User: The target is a phage head-tail adaptor from Eubacteriales.

Target sequence: MSINSNMKSLILQEYRDIITPSMARKKEWVDLENPILIAIYETDSRVNTNNVRYNESSHIGLTFSKDISAKNRLRDGNMIYNIIGVNPQGRLSQVFLKVIENVK

Starting nanobody, numbered sequentially along its chain: QVQLQESGGGLVQAGGSLRLSCAASGRTSGVVASGWYRQAPGKEREFVATIIVGDETDYADSVKGRFTISRDNAKNTVYLQMNSLKPEDTAVYYCAAQKVINFSYDSSGHVRFAYWGQGTQVTVSS

Structure prediction before any mutation:
Amino acid sequence: MSINSNMKSLILQEYRDIITPSMARKKEWVDLENPILIAIYETDSRVNTNNVRYNESSHIGLTFSKDISAKNRLRDGNMIYNIIGVNPQGRLSQVFLKVIENVK
Amino acid sequence: QVQLQESGGGLVQAGGSLRLSCAASGRTSGVVASGWYRQAPGKEREFVATIIVGDETDYADSVKGRFTISRDNAKNTVYLQMNSLKPEDTAVYYCAAQKVINFSYDSSGHVRFAYWGQGTQVTVSS
């Protein structure tokens, strides 16, 4: 689609301390209550760019959200995206993503 | 790698309407923004309207309420509906597009466009 509003509601995660059933502390990725509306585009490995972040990314996200940072990651069902970086300039933030295969 | 072709320009009387179309072809996947600019004789090219992913639109003050930008995803086409036309709207209208790979904003806060059509003439007679 030429100009596509493929904004999807994805789960935003944060790495937090939790208390296990055995009462131990450990750090885990926790789903946050508020999802993020984000359009995600696969990068083209055949295209050389001057943008190092783009070249390291498997995907680029575009979102109006201002609450996303490299401390988060995204979950779309079984797909997990690590956030390499966020460029928050302008109305749409660019989110540089690296896909991780199914984690759970 | 994206080619844009405008159509729908022409001569129209003041108060009339025209609908411009911008058809995209080539490697159109990943286009995330499109817009319309215009240039009247002896003037600099000026912003008219943009539409970006998420269907957010923006308009120049001079056209708000009269012009509407829209898109048809199935046809890879962006439209500019121009109503209540005035002689001041006489210009060559250019379609523009930008892909995610080079998505950025200029210092004025407008999307930077890398792909441009050849333009279509709109002439509004009094």
């Amino acid at each position: 689609m030429s100009i596509n509003s493929n904004m999807k509601s994805l789960i935003l995660q944060e790495y937090r301390d939790i208390i296990t059933p055995s009462m131990a502390r450990k750090k885990e990725w926790v789903d946050l209550e508020n999802p993020i509306l984000i359009a995600i585009y696969e990068t083209d490995s055949r295209v050389n760019t001057n943008n190092v972040r783009y070249n390291e990314s498997s995907h680029i996200g575009l979102t109006f959200s201002k609450d996303i940072s490299a401390k988060n990651r995204l979950r779309d069902g079984n797909m997990i995206y690590n956030i390499i970086g966020v460029n928050p300039q302008g109305r749409l933030s660019q989110v540089f993503l690296k896909v991780i295969e199914n984690v759970k | 790698q994206v080619q844009l072709q405008e159509s729908g320009g022409g001569l129209v009387q003041a108060g009339g309407s025209l609908r411009l179309s911008c058809a995209a072809s080539g490697r159109t996947s990943g286009v995330v923004a499109s817009g319309w600019y215009r240039q009247a004789p002896g003037k600099e090219r000026e912003f008219v309207a943009t539409i970006i992913v998420g269907d957010e639109t923006d308009y120049a003050d001079s056209v708000k309420g009269r012009f509407t930008i829209s898109r048809d995803n199935a046809k890879n086409t962006v439209y500019l509906q121009m109503n209540s036309l005035k002689p001041e709207d006489t210009a060559v209208y250019y379609c523009a597009a930008q892909k995610v790979i080079n998505f950025s904003y200029d210092s004025s806060g407008h999307v930077r466009f890398a792909y441009w059509g050849q333009g279509t003439q709109v002439t509004v007679s009094s």

The structures and binding effects discussed here may be plausible, but they are computed, not measured.

What do the substitutions D55T and F103N do to the nanobody?

Advisor: Predicted affinity is far lower. In the starting binder, D55 hydrogen-bonds to target S5, while F103 rests against target L62, L92 and Q94, with a backbone hydrogen bond to Q94. The variant cannot be placed reliably. A small amide probably covers those leucines poorly, though either substitution could be responsible.

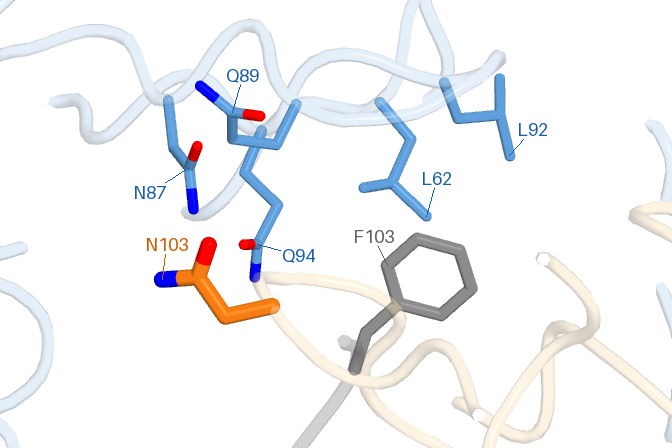
F103N is overlaid on the earlier pose near target L62, L92 and Q94, with the old side chain gray, the new one orange and target residues blue. Each close-up shows one of several predicted models, with close polar atoms joined by dashes; the text counts only contacts that most of the models share.

User: What about T28S with T57Y?

Advisor: This design ranks far lower than the start. Binder T28 only grazes target S2, as T57 does target R91, and the variant's binding position is uncertain. Such faint contacts do not explain so large a drop.

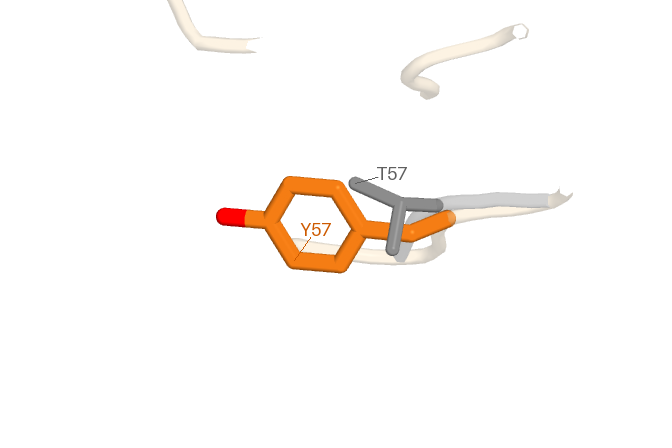
T57Y is overlaid on the earlier pose, with no target residue near enough to draw.

User: How do R27H and G30L fare?

Advisor: Predicted affinity is about the same, so the start remains the best design so far. In CDR1, H27 loses the arginine's light touch on target D44, while L30 reaches target Y41, where glycine had no stable contact. Binder V100 gains a backbone hydrogen bond to target Q94, and F103 stops packing against that residue. These gains and losses may cancel.

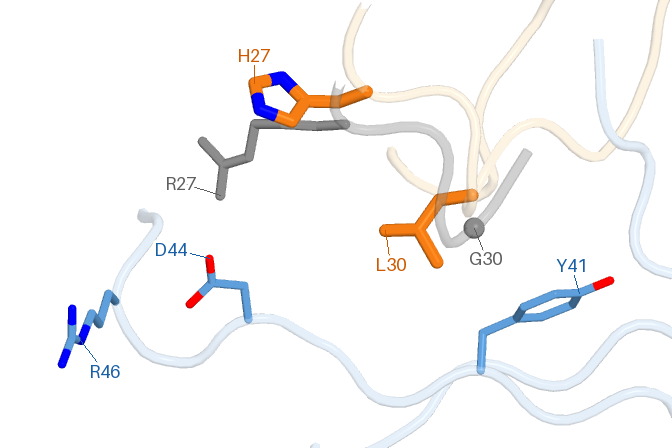
G30L and R27H are shown with target Y41, D44 and R46.

User: And R27Y with G30M, at the same positions?

Advisor: That pair ranks lower than the start. Originally, these binder positions offer only R27's marginal contact with target D44. No dependable complex emerges for the variant, so it is unclear why this pair is less well tolerated than histidine and leucine.

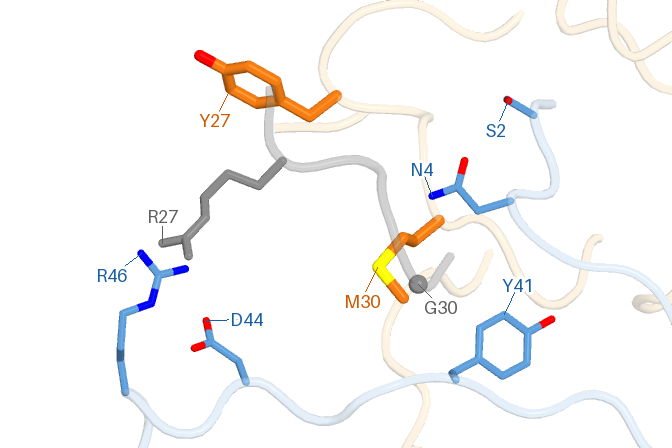
G30M and R27Y appear with target residues including Y41, D44 and R46.

User: What happens with E56T and V100L?

Advisor: The design has much lower predicted affinity than the start. Binder E56 lies against target F64 and R91, forming a salt bridge with the arginine, and V100 meets target Y41 and I60. The new contacts are uncertain. Threonine cannot keep the charge pairing, which is a plausible cause, but the longer leucine may also contribute.

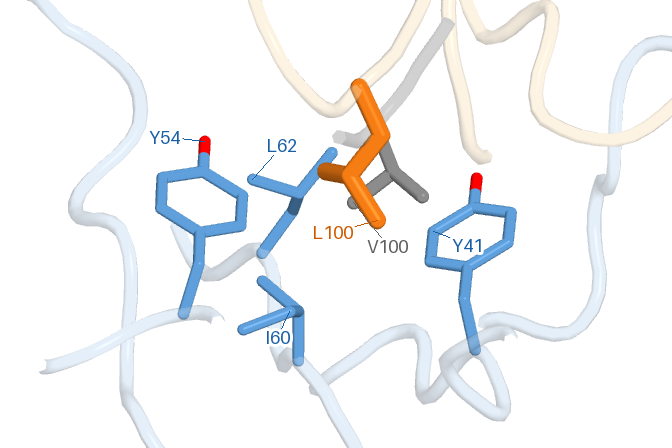
V100L is shown with target Y41, Y54, I60 and L62.

User: Suppose CDR3 takes V100P and I101E?

Advisor: The ranking hardly moves, and neither is kept. P100 preserves valine's packing against target Y41 and I60 and adds a backbone hydrogen bond to target Q94. E101 still meets target Y54 but loses isoleucine's contact with target T49. Elsewhere, binder C22 picks up target M1. Proline's compact, nonpolar ring seems an adequate stand-in for valine.

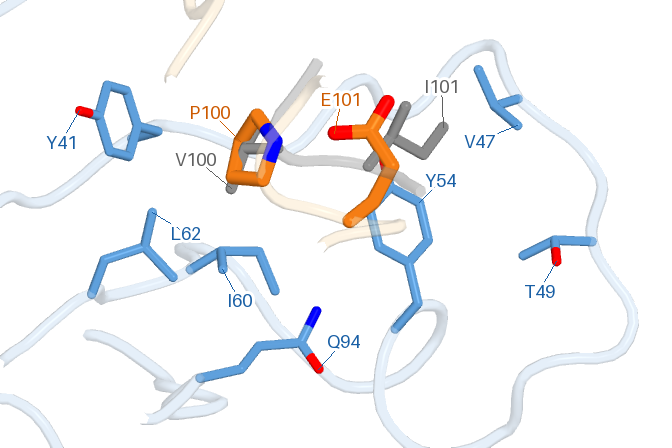
V100P and I101E are drawn with target Y41, T49, Y54, I60 and Q94.

User: What comes of I51L plus F103Y?

Advisor: Predicted affinity is lower than for the start. Binder I51 just brushes target I3, whereas F103 sits against target L62, L92 and Q94. Tyrosine's hydroxyl may be costly to bury beside two leucines, but with two substitutions and no trustworthy placement, that remains an inference.

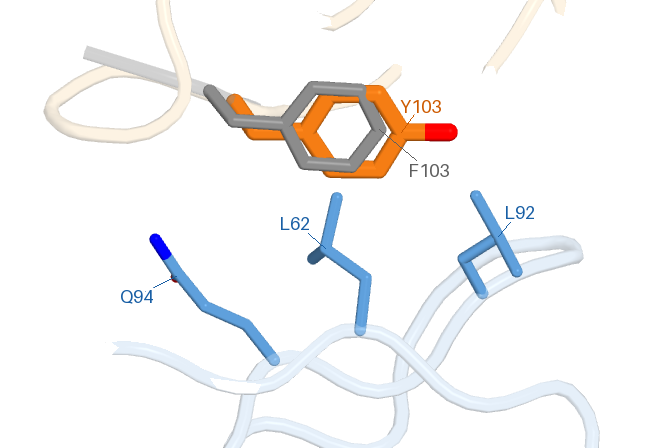
F103Y is shown beside target L62, L92 and Q94.

User: How does V100F with I101L compare?

Advisor: It ranks about level with the start, which stays the best design so far. F100 meets target Y41 and I60 just as valine does, and L101 retains target Y54 but not T49. Binder F103 loses both its packing and its backbone hydrogen bond with target Q94. There seems to be room for a ring at position 100, without a net benefit in this pairing.

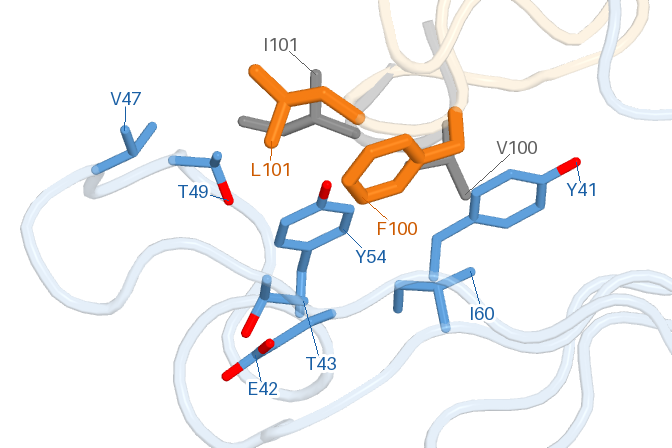
V100F and I101L appear with target residues including Y41, T49, Y54 and I60.

User: What about S34F and I51Y?

Advisor: Together they rank lower than the start. Both original binder residues make only glancing contact with target I3, and the variant has no clear bound arrangement. Two added rings might crowd this area or disturb the nanobody's fold, but the contacts do not settle it.

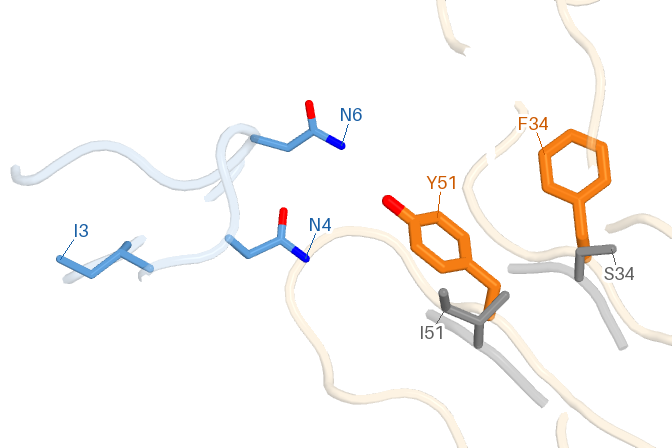
I51Y and S34F are shown with target I3, N4 and N6.

User: What is the effect of K99D and H110R?

Advisor: Predicted affinity is essentially unchanged, and the pair is left behind. Neither CDR3 position holds a steady target contact before or after, which may be why a charge reversal is tolerated. Their neighbours do adjust: binder V100 and I101 gain backbone hydrogen bonds to target Q94, and Y105 gains one to target Q89. Meanwhile, I101 lets go of target T49, and F103 of target Q94.

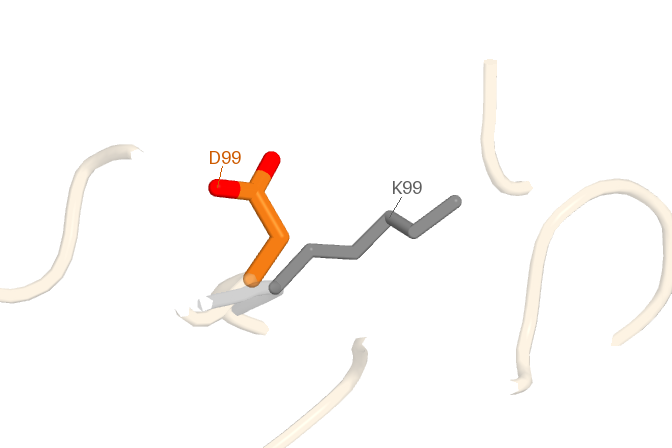
K99D is shown with no target residue within drawing range.

User: And V31G combined with G54L?

Advisor: This design ranks far lower than the start. Binder V31 lightly touches target S2, I3 and N4, and G54 skims target S5 and M7. Where the variant sits is uncertain. Removing valine could loosen CDR1, or branched leucine could fit poorly in CDR2, but these slight contacts establish neither explanation.

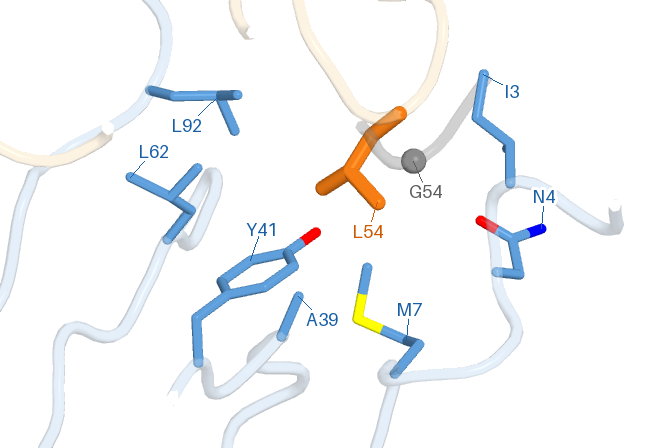
G54L is drawn with target residues including N4, M7, A39 and L62.

User: How do S34M and G54M turn out?

Advisor: They leave predicted affinity roughly where it starts and are not carried forward. M34 gives up serine's faint contact with target I3. M54 reaches much further than glycine, nestling against target M7, L37, I38 and F64, with a backbone hydrogen bond to target N4. Binder D55 and V100 gain hydrogen bonds to target N4 and Q94, respectively.

Possibly offsetting this, binder I52 leaves target F64, and binder R71 and F103 lose their hydrogen bonds to target S5 and Q94. Position 54 can apparently accept a large side chain, at least alongside M34.

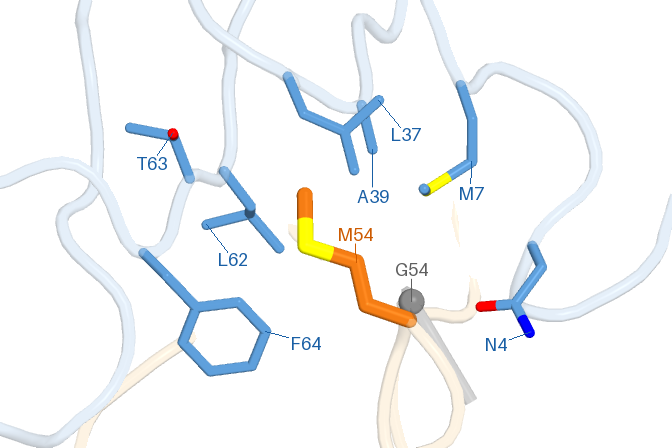
G54M is shown with target residues including N4, M7, L37 and F64.

User: What do R27N and I52E do?

Advisor: Predicted affinity is higher, making this the best design so far. In CDR2, I52 lies against target F64 and L92. E52 keeps the L92 contact and trades F64 for a salt bridge with target R91. Binder N27 loses the arginine's marginal contact with target D44. The new charge pairing is the likelier source of the gain, though the substitutions are not separated. Both carry forward.

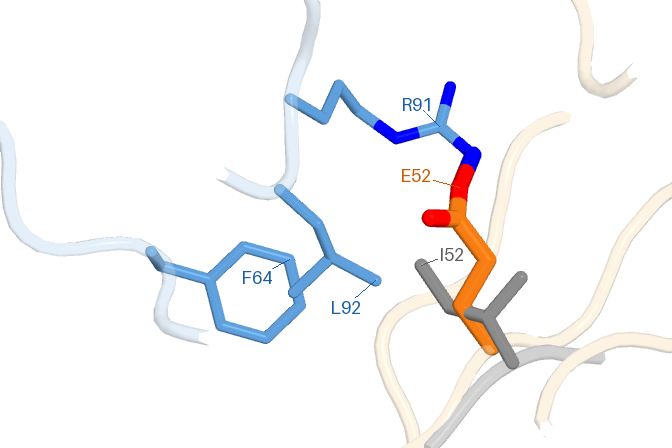
I52E appears with target F64, R91 and L92.

User: From that design, what about E52S and Y105E?

Advisor: The result ranks far lower and has no reliable placement. Serine cannot reproduce E52's salt bridge with target R91. Binder Y105 lies along target G90, R91 and L92 and hydrogen-bonds to the L92 backbone. Glutamate lacks the broad ring that covers this loop, so either loss could matter.

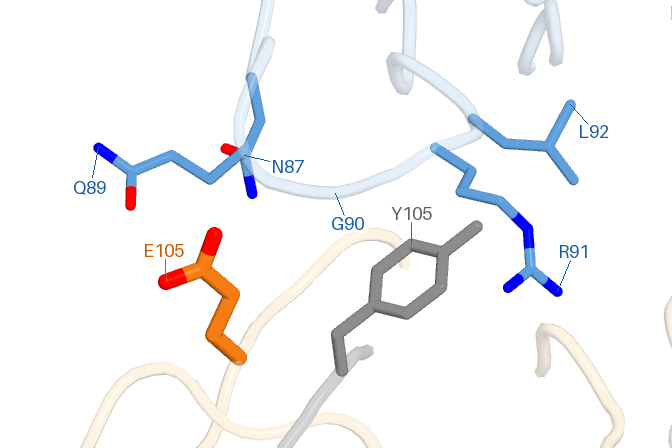
Y105E is overlaid on the earlier pose near target Q89, G90, R91 and L92.

User: And E52L with Y105K instead?

Advisor: Predicted affinity is again far lower than for the best design so far, and the new contacts are unresolved. Leucine cannot pair with target R91 as E52 does, and lysine replaces the ring lying on target G90, R91 and L92. The drop with either charge at binder position 105 suggests that tyrosine matters, although both designs also give up E52.

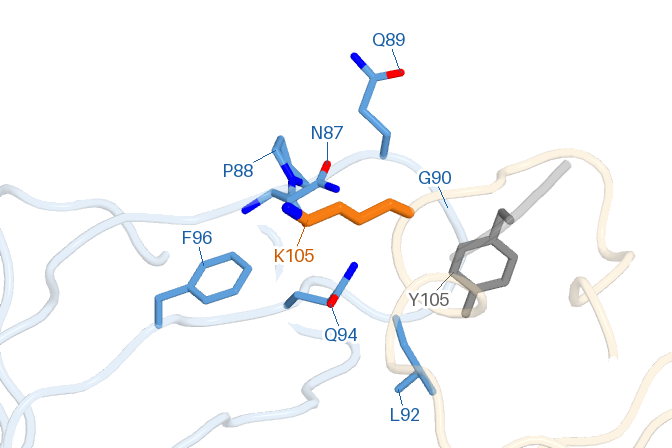
Y105K is overlaid on the earlier pose near target Q89, G90, L92 and Q94.

User: What happens with I51L and E52Y?

Advisor: This ranks higher than the design with R27N and I52E, and both substitutions are kept. Y52 gives up glutamate's salt bridge but spans target F64, R91 and L92. Its ring plausibly suits both the nonpolar residues and the arginine's flat, charged group. L51 loses isoleucine's packing against target I3, while binder V31 takes up that contact and T57 gains a backbone hydrogen bond to target R91. I51L also appears in the lower-ranking design with F103Y, so its own effect is unclear.

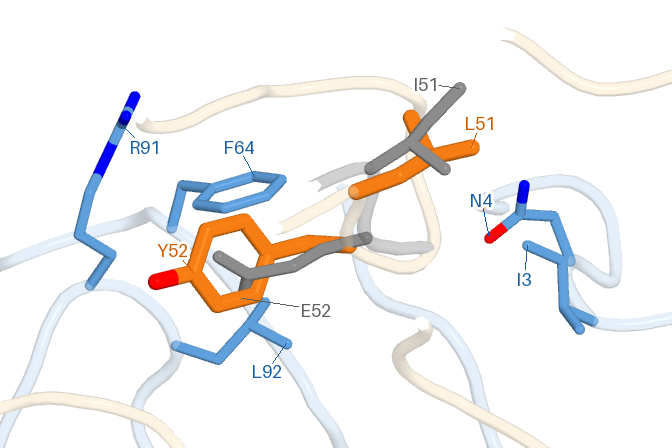
E52Y and I51L are shown with target I3, N4, F64, R91 and L92.

User: Which design is best overall?

Advisor: It carries R27N, I51L and I52Y relative to the start, and its predicted affinity is far higher, with a confidently modelled interface.

Its sequence is: QVQLQESGGGLVQAGGSLRLSCAASGNTSGVVASGWYRQAPGKEREFVATLYVGDETDYADSVKGRFTISRDNAKNTVYLQMNSLKPEDTAVYYCAAQKVINFSYDSSGHVRFAYWGQGTQVTVSS

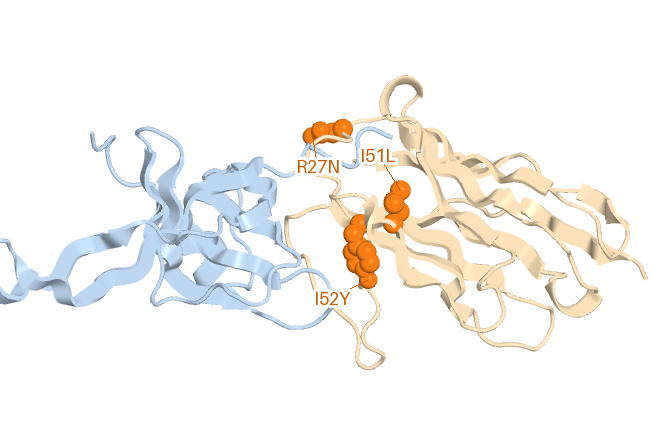
The whole complex shows the target in pale blue and the binder in pale orange, with side chains that differ from the start as orange spheres.

User: What does this target want from a binder?

Advisor: The predictions favor aromatic and nonpolar cover around target L62, F64 and L92, with acidic partners for target R91. In the binder's CDR2, Y52 and V53 supply the cover, while E56 and D58 form the salt bridges. In CDR3, phenylalanine at 103 meets both target leucines, and tyrosine at 105 lies along target Q89 and G90 and hydrogen-bonds to the L92 backbone.

Binder V32 and V100 provide nonpolar contact with target Y41, and I101 reaches target V47, T49 and Y54. Positions 100 and 101 accept some variety without a predicted gain. The target's N-terminal residues rest against binder V31 and framework residues including R71 and N76.

The predictions argue against adding polarity at binder position 103, placing a charge at 105, removing the acid at 56, or putting rings at both 34 and 51. Even lightly contacting positions, such as 28, 31 and 57, call for care. Each of these cautions rests on paired substitutions, so none isolates a single residue.